GroES is the bacterial co-chaperonin that caps the GroEL folding chamber. The site on it spanned strands bearing R13, L39, I41 and Y74, along with neighbouring loops and the N-terminus.

Target sequence: MTIRPLDNMVLVRVMSPSDRTSSGILIPETVKESPKEGLVIAIGDSTEIKVKVGDQVIFAKDMGFEINYEGNSYLILPNKAILAVIE

Starting antibody Fv: VH: EVQLVESGGGLIQPGGSLRLSCSASEFTLRKYFMTWVRQAPGKGLEWVSIIDPLGQTNYADSVKGRFSISRDDSRNTLYLQMNSLRAEDTAVYYCARGRVPEGTRELQLAIDIWGQGTMVTVSS VL: QSALTQPPSASGSPGQSVTISCTGTRSNDIGDILVSWYQQHPGKAPKLIISEDSKRASGVPARFSGSKSGNRASLTVSGLQTEDEADYYCSSFEPLAFRIVFGTGTKVTVL

Predicted structure:
């Protein structure tokens, strides 16, 4: 099964909210609605997209459409919902 | 040189546990997809497990619930914890690095660096 | 877990060409994904020879070439030499399933 995002859309594999990111601090449930981390799985063909496949990104979860596949959580997001690339 | 070196293989009885280690030289292991691939004597390659740069993991159905992949970023070392071992787990276990091809629109991997392998024998 | 289908063996005389197929299944269609090829000599680790369907890895002789059309990838070894006697595996990565899939393997014999 392949999902190919159209135009300025980006497919992101979502990291579990309970995972630690940089500080090792457990994130409270109320902070779960904050920006999330994930891996860029696929990108559309718009030149506006500045991320590349394999990038680790921070994104605004509420701007996307959720897809679940074989126990993995994904979001299709507009490019503008991607806030940062983690280096 | 860029290199992966596995260790920790050996002879173990069914139901036993082993932990394999894989040391990476001259690259930062955390920045890559890392994978374990095994090969039973006289058989083909079988994918076992993968870990992505974010620490997210997946496993072949044959080892789910028994094996656990992990890494120690401070030691630049990948691990495979193998529990409840069975005779069919007998194989050479390879540690390997997945490289993401540039310029693609969908995530792909090529396994560009392989370790020499470590032999695990599960026998009573 | 399903595997990509390869013929179990192939053979040729020195100087001839051998082509190895790698076919996806209905659940593992490879038409829209990239395929890699690995060479493995007896007792040795696999070595990447082709990535991205047709891109030779560094140091791999030009007599190795890869192609893909639809659900079928091919590795061709032209000008066959005795050191080409090895096992060959195709492989792909399934991004949504988050897993690597290997082919069943092909033993190439140089006659």
């Amino acid at each position: 099964m392949t999902i190919r995002p159209l135009d300025n859309m980006v497919l992101v594999r979502v990291m579990s909210p309970s995972d630690r990111t940089s500080s090792g601090i457990l994130i409270p449930e109320t902070v779960k609605e904050s920006p999330k981390e994930g891996l860029v799985i696929a990108i559309g063909d718009s030149t506006e997209i500045k991320v590349k496949v394999g990038d680790q990104v921070i994104f605004a979860k509420d701007m996307g459409f959720e897809i679940n596949y074989e126990g993995n959580s994904y979001l299709i997001l507009p490019n503008k919902a991607i806030l940062a690339v983690i280096e | 040189e860029v290199q992966l070196v596995e260790s920790g293989g050996g002879l173990i009885q069914p139901g036993g546990s082993l932990r394999l280690s894989c040391s990476a030289s001259e690259f930062t292991l955390r920045k890559y997809f890392m994978t374990w691939v095994r090969q039973a004597p006289g058989k083909g390659l079988e994918w076992v497990s993968i870990i992505d740069p974010l620490g997210q993991t997946n496993y072949a159905d044959s080892v789910k619930g028994r094996f656990s992949i992990s890494r120690d970023d401070s030691r630049n070392t990948l691990y495979l914890q193998m529990n409840s071992l069975r005779a069919e787990d007998t194989a050479v276990y390879y540690c390997a690095r997945g490289r993401v091809p540039e310029g693609t629109r969908e995530l792909q991997l090529a396994i560009d660096i392989w370790g020499q392998g470590t032999m695990v024998t599960v026998s009573s | 877990q399903s595997a990509l289908t390869q013929p179990p063996s192939a053979s040729g005389s020195p100087g001839q060409s051998v082509t190895i197929s790698c076919t996806g299944t209905r659940s593992n269609d490879i038409g829209d994904i990239l395929v890699s090829w690995y060479q493995q000599h007896p007792g040795k680790a696999p070595k990447l020879i082709i990535s991205e369907d047709s891109k030779r890895a560094s140091g791999v002789p030009a007599r190795f070439s890869g192609s893909k059309s639809g659900n079928r990838a091919s590795l061709t070894v032209s000008g066959l030499q005795t050191e080409d006697e090895a096992d060959y595996y195709c492989s792909s990565f399934e991004p949504l399933a988050f897993r690597i899939v290997f082919g069943t393997g092909t033993k190439v014999t140089v006659l």

Heavy- and light-chain residues carry the prefixes H: and L:, target residues have none, and numbering runs sequentially along each chain. Every structure and binding effect here was computed, not measured.

## Mutant 1

H:L54→V shortened a CDR-H2 leucine touching M15, G38, L39 and Q56. L:L96→V shortened a CDR-L3 leucine lying against M1, T2, I3, Y69 and Y74. The predicted outcome, relative to the starting design, was a wash, and neither edit was kept. H:V54 lost M15 and L39, and L:V96 lost T2, but new hydrogen bonds from CDR-H2 to R13 and M15 may have compensated.

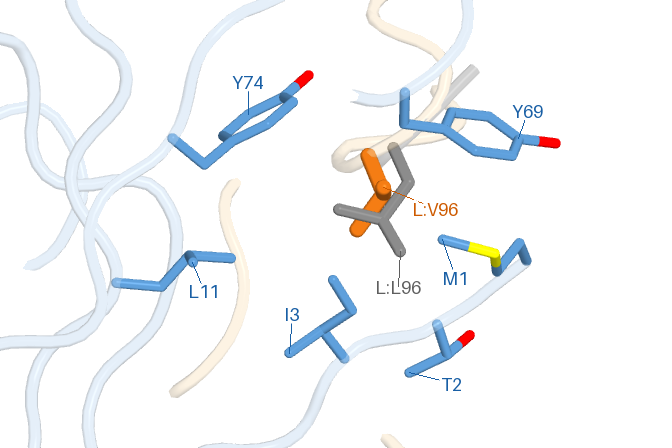
L:L96→V beside M1, I3, Y69 and Y74, with the old side chain gray, the new one orange and target residues blue. Dashes in these pictures mark polar contacts in a single prediction; the description keeps to bonds found in a majority of the models.

## Mutant 2

H:Q56→N shortened an amide that hydrogen-bonded to R13 and touched M15. H:E106→L removed a CDR-H3 charge beside A42. Predicted affinity improved, making this the best design so far. H:N56 retained only packing with R13, H:L106 met T2, and H:L54 and H:L107 gained E37 and V53, respectively. Leucine plausibly suited these uncharged neighbours better than glutamate, though either edit could have been responsible.

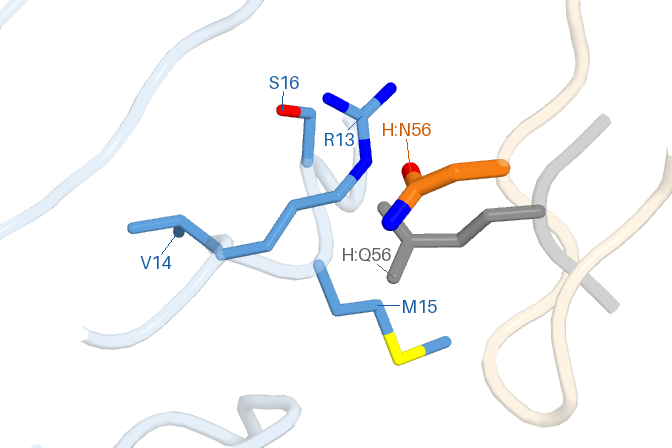
H:Q56→N beside R13, V14, M15 and S16.

## Mutant 3

H:V100→F enlarged a CDR-H3 residue touching V53, and L:L96→Y enlarged the leucine between the target's N-terminus and tyrosines. If adopted, the pair was expected to hold the target far more weakly, so it was dropped. H:F100 met G54 instead of V53, while L:Y96 added L11 and a hydrogen bond to the I3 backbone. The rings may have crowded the interface, since contacts with E37 and G44 disappeared elsewhere.

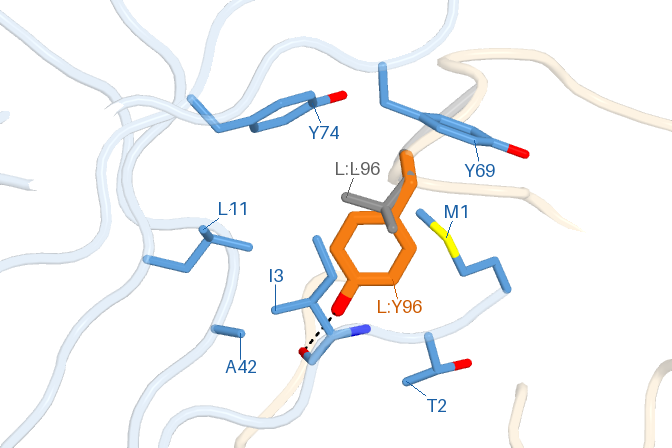
L:L96→Y among M1, I3, L11, Y69 and Y74.

## Mutant 4

H:P53→I replaced a proline against Q56, H:L54→V trimmed the leucine spanning M15, E37 to L39 and Q56, and H:R99→K changed a residue without steady target contact. Against the best design so far, the computed result was a draw, and nothing was retained. H:I53 gained L39, H:V54 lost E37, and H:K99 stayed unengaged. A new hydrogen bond from H:N56 to S16 perhaps helped offset the lost salt bridge between H:D52 and R13.

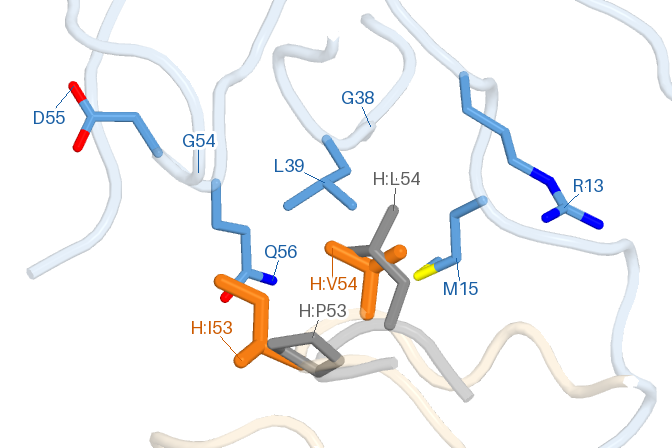
H:P53→I and H:L54→V near M15, G38, L39 and Q56.

## Mutant 5

H:F33→L removed a CDR-H1 ring resting on L39. H:L54→F placed one over G38 and L39, and L:P95→W replaced a proline whose backbone bonded to Y74. Modelled affinity was essentially unaltered, and the edits were set aside. H:L33 still touched L39, H:F54 traded M15 for I86, and L:W95 exchanged the backbone bond for packing on I3, R4, I41 and A42. Added hydrophobic contact apparently only balanced what was lost.

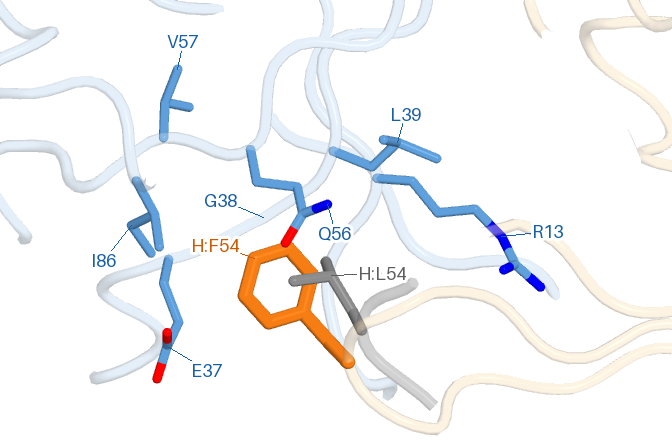
H:L54→F near E37, L39, Q56 and I86.

## Mutant 6

H:L54→F again replaced the leucine over G38 and L39, now with L:L96→R at the leucine beside I3 and Y74. These edits were predicted to loosen the hold greatly and were discarded. H:F54 touched only Q56, and L:R96 stopped packing on T2, I3 and Y74. Because H:F54 had been tolerated in mutant 5, a charge in this largely hydrophobic patch was the likelier cause.

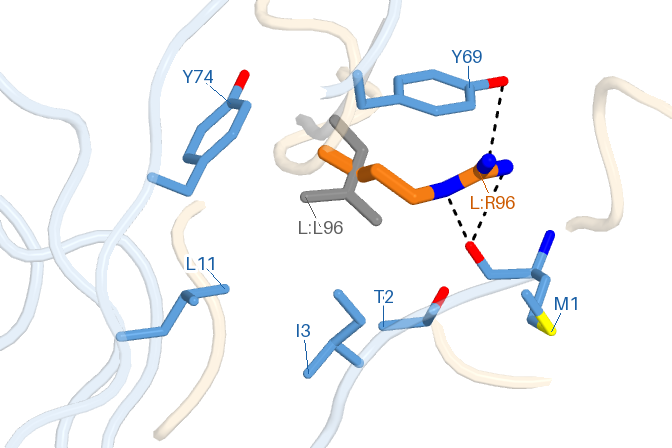
L:L96→R near M1, I3, Y69 and Y74.

## Mutant 7

H:L54→V shortened the same CDR-H2 leucine. H:R105→K replaced an arginine that touched I43 and D45, hydrogen-bonded to G44 and paired its backbone with I43. The predicted outcome was level with the best design so far, which stayed in place. H:V54 touched only Q56, and H:K105 kept only its I43 contacts, suggesting that the backbone pairing mattered more than arginine's reach.

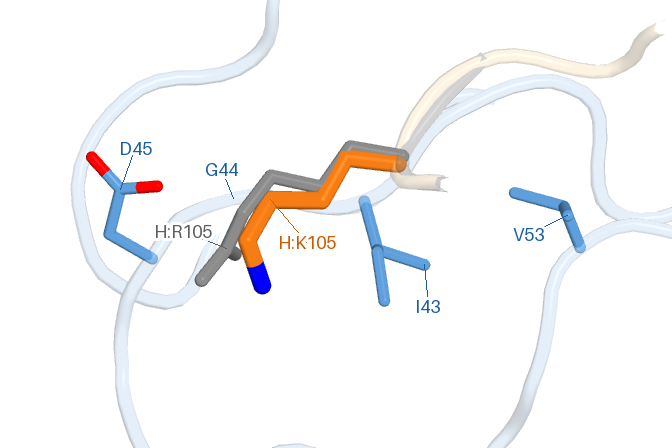
H:R105→K beside I43, G44 and D45.

## Mutant 8

H:L54→W put the largest ring in place of the leucine over G38 and L39. H:L107→K charged a residue that touched I41 and V53 and paired its backbone with I41. Predicted affinity was severely compromised, and both edits were rejected. No reliable bound arrangement emerged, so contacts could not explain the result. Excess bulk and a charge against hydrophobic residues were both plausible causes.

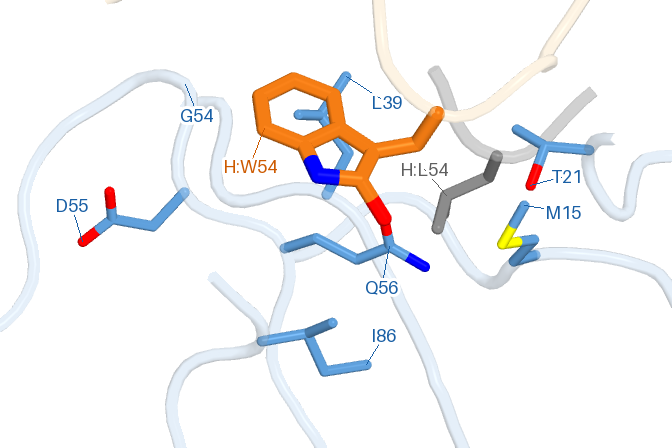
H:L54→W with M15, L39, Q56 and I86.

## Mutant 9

H:N56→Q restored the original amide where asparagine touched R13, and H:L106→R replaced the leucine against T2. With these edits, a weaker hold was expected, so neither was kept. H:Q56 regained M15 and H:R106 still met T2, but contacts with E37, L39 and G44 were lost elsewhere. As in mutant 2, asparagine with leucine beat glutamine with a charged residue, leaving their separate contributions unresolved.

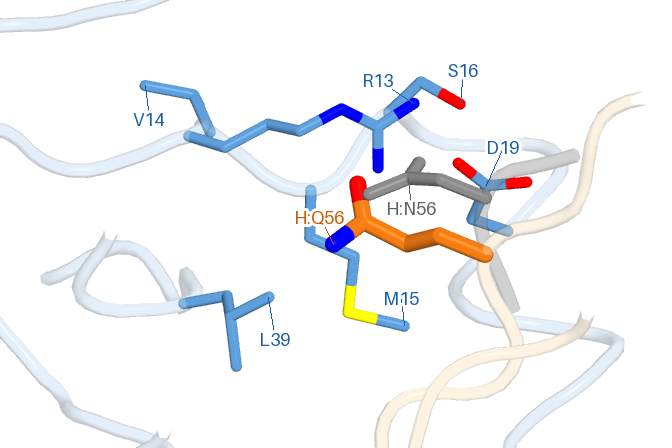
H:N56→Q near R13, M15 and S16.

## Mutant 10

H:D52→E lengthened the acid that bridged to R13 and touched L39. H:P101→A replaced a proline without steady target contact, and H:R105→K replaced the arginine along I43 to D45. The computed outcome was a gain, and this became the best design so far. H:E52 kept both partners, H:A101 grazed V53, H:K105 retained only I43, and the L:P95 backbone bonded to R13. A better-placed acid or a more flexible CDR-H3 may have helped, but no edit was tested alone.

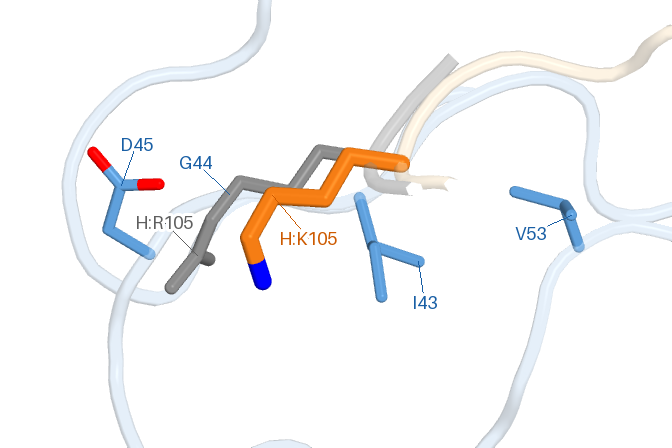
H:R105→K alongside I43, G44 and D45.

## Mutant 11

H:K105→Y and H:L107→M changed the residues paired with I43 and I41, respectively, while L:P95→D replaced the proline bonded to R13. Modelled affinity fell, and the edits were dropped. All these backbone bonds survived; H:Y105 added G44 and D45, H:M107 added L39 and V53, and L:D95 met I41. The richer contacts did not explain the loss, although placing aspartate against isoleucine may have cost it favourable hydration.

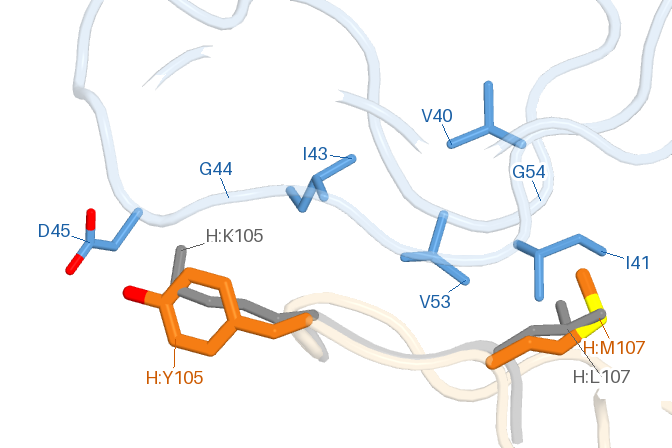
H:K105→Y and H:L107→M along I41, I43, D45 and V53.

## Mutant 12

H:P53→I replaced a proline now only brushing Q56, and H:L54→V shortened a leucine now on V14, M15, E37 and G38. The target was predicted to be held about equally tightly, so the design stood. H:I53 and H:V54 both touched L39 and Q56, while H:V54 gave up V14 and E37. This surface seemed to accept several aliphatic arrangements.

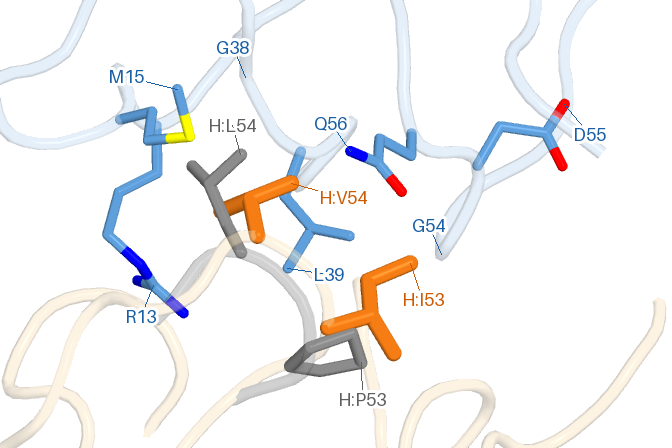
H:P53→I and H:L54→V beside M15, G38, L39 and Q56.

## Mutant 13

H:N56→Q lengthened an amide now bonded to the V14 and S16 backbones. H:V100→H enlarged a valine skimming V53 and G54, and H:L107→V shortened the leucine on I41. The predicted outcome was a large loss, and none was carried forward. H:Q56 lost the S16 bond, H:H100 bonded to the V53 backbone, and H:V107 kept I41 and added V53. Together with mutant 3, this hinted that rings fitted poorly at H:100, though the other edits could have contributed.

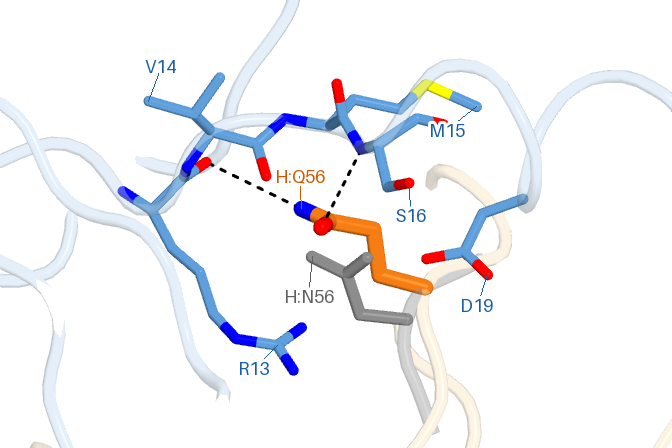
H:N56→Q beside R13, V14, M15 and S16.

## Mutant 14

L:P95→W replaced the proline bonded to R13, and L:R99→K shortened an arginine in marginal contact with E70. Computed affinity declined, and both were discarded. L:W95 covered I3, I41 and A42 but lost the R13 bond, L:K99 had no stable partner, and H:L106 left T2. Tryptophan had been tolerated in mutant 5, so its effect may have depended on the surrounding residues.

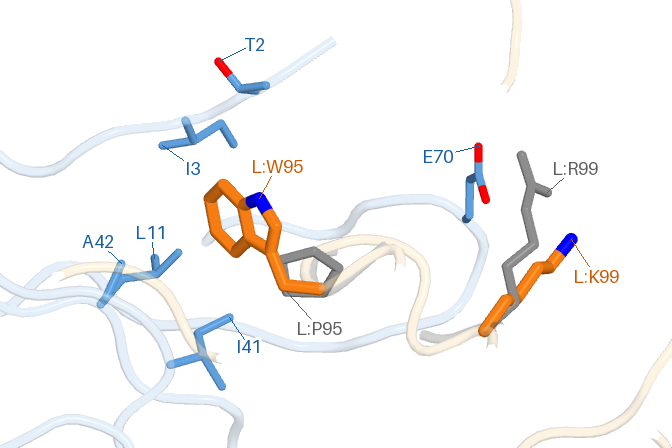
L:P95→W and L:R99→K with I3, I41, A42 and E70.

## Mutant 15

L:I33→T changed a CDR-L1 residue grazing T2, L:P95→Q replaced the proline bonded to R13, and L:A97→R extended an alanine just reaching Y69, E70 and N72. An essentially unchanged hold was expected, and the edits were not adopted. L:T33 lost contact, L:Q95 hydrogen-bonded to I3 and Y74 instead of R13, and L:R97 formed a salt bridge with E70. These polar contacts may have gained little over interactions with water.

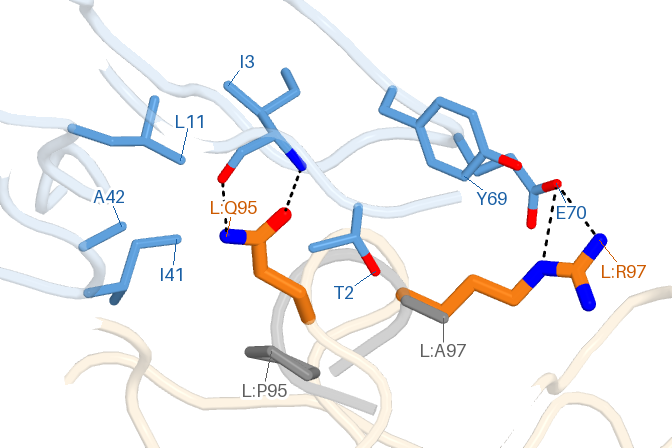
L:P95→Q and L:A97→R near I3, I41, Y69 and E70.

## What the predictions favoured

Mutant 10 was the best overall, combining H:D52→E, H:Q56→N, H:P101→A, H:R105→K and H:E106→L. It was predicted to bind far better than the starting design, with a confidently modelled interface.

Final sequence: VH: EVQLVESGGGLIQPGGSLRLSCSASEFTLRKYFMTWVRQAPGKGLEWVSIIEPLGNTNYADSVKGRFSISRDDSRNTLYLQMNSLRAEDTAVYYCARGRVAEGTKLLQLAIDIWGQGTMVTVSS VL: QSALTQPPSASGSPGQSVTISCTGTRSNDIGDILVSWYQQHPGKAPKLIISEDSKRASGVPARFSGSKSGNRASLTVSGLQTEDEADYYCSSFEPLAFRIVFGTGTKVTVL

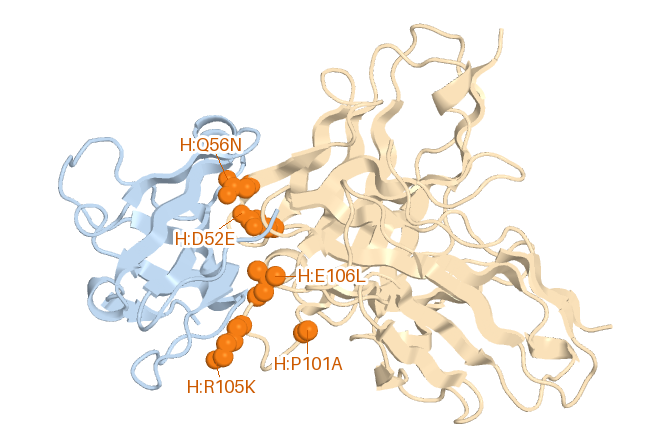
The whole final complex, with the target pale blue, the binder pale orange and side chains differing from the start as orange spheres.

The predictions favoured an acid at H:52 facing R13, a short amide at H:56 by the V14 and S16 backbones, and a hydrophobic residue at H:33 on L39. In CDR-H3, they favoured backbone pairing of H:105 with I43 and H:107 with I41, with lysine or arginine at H:105 and leucines at H:106 and H:107. Leucine or valine suited both H:54 near G38 and L:96 among M1, I3, Y69 and Y74, and no mutant replacing L:P95 came out ahead.

Although edits were never tested singly, the large predicted losses argued against rings at H:100, tyrosine or arginine at L:96, and tryptophan at H:54 combined with lysine at H:107. Extra contacts alone were a poor guide to predicted affinity.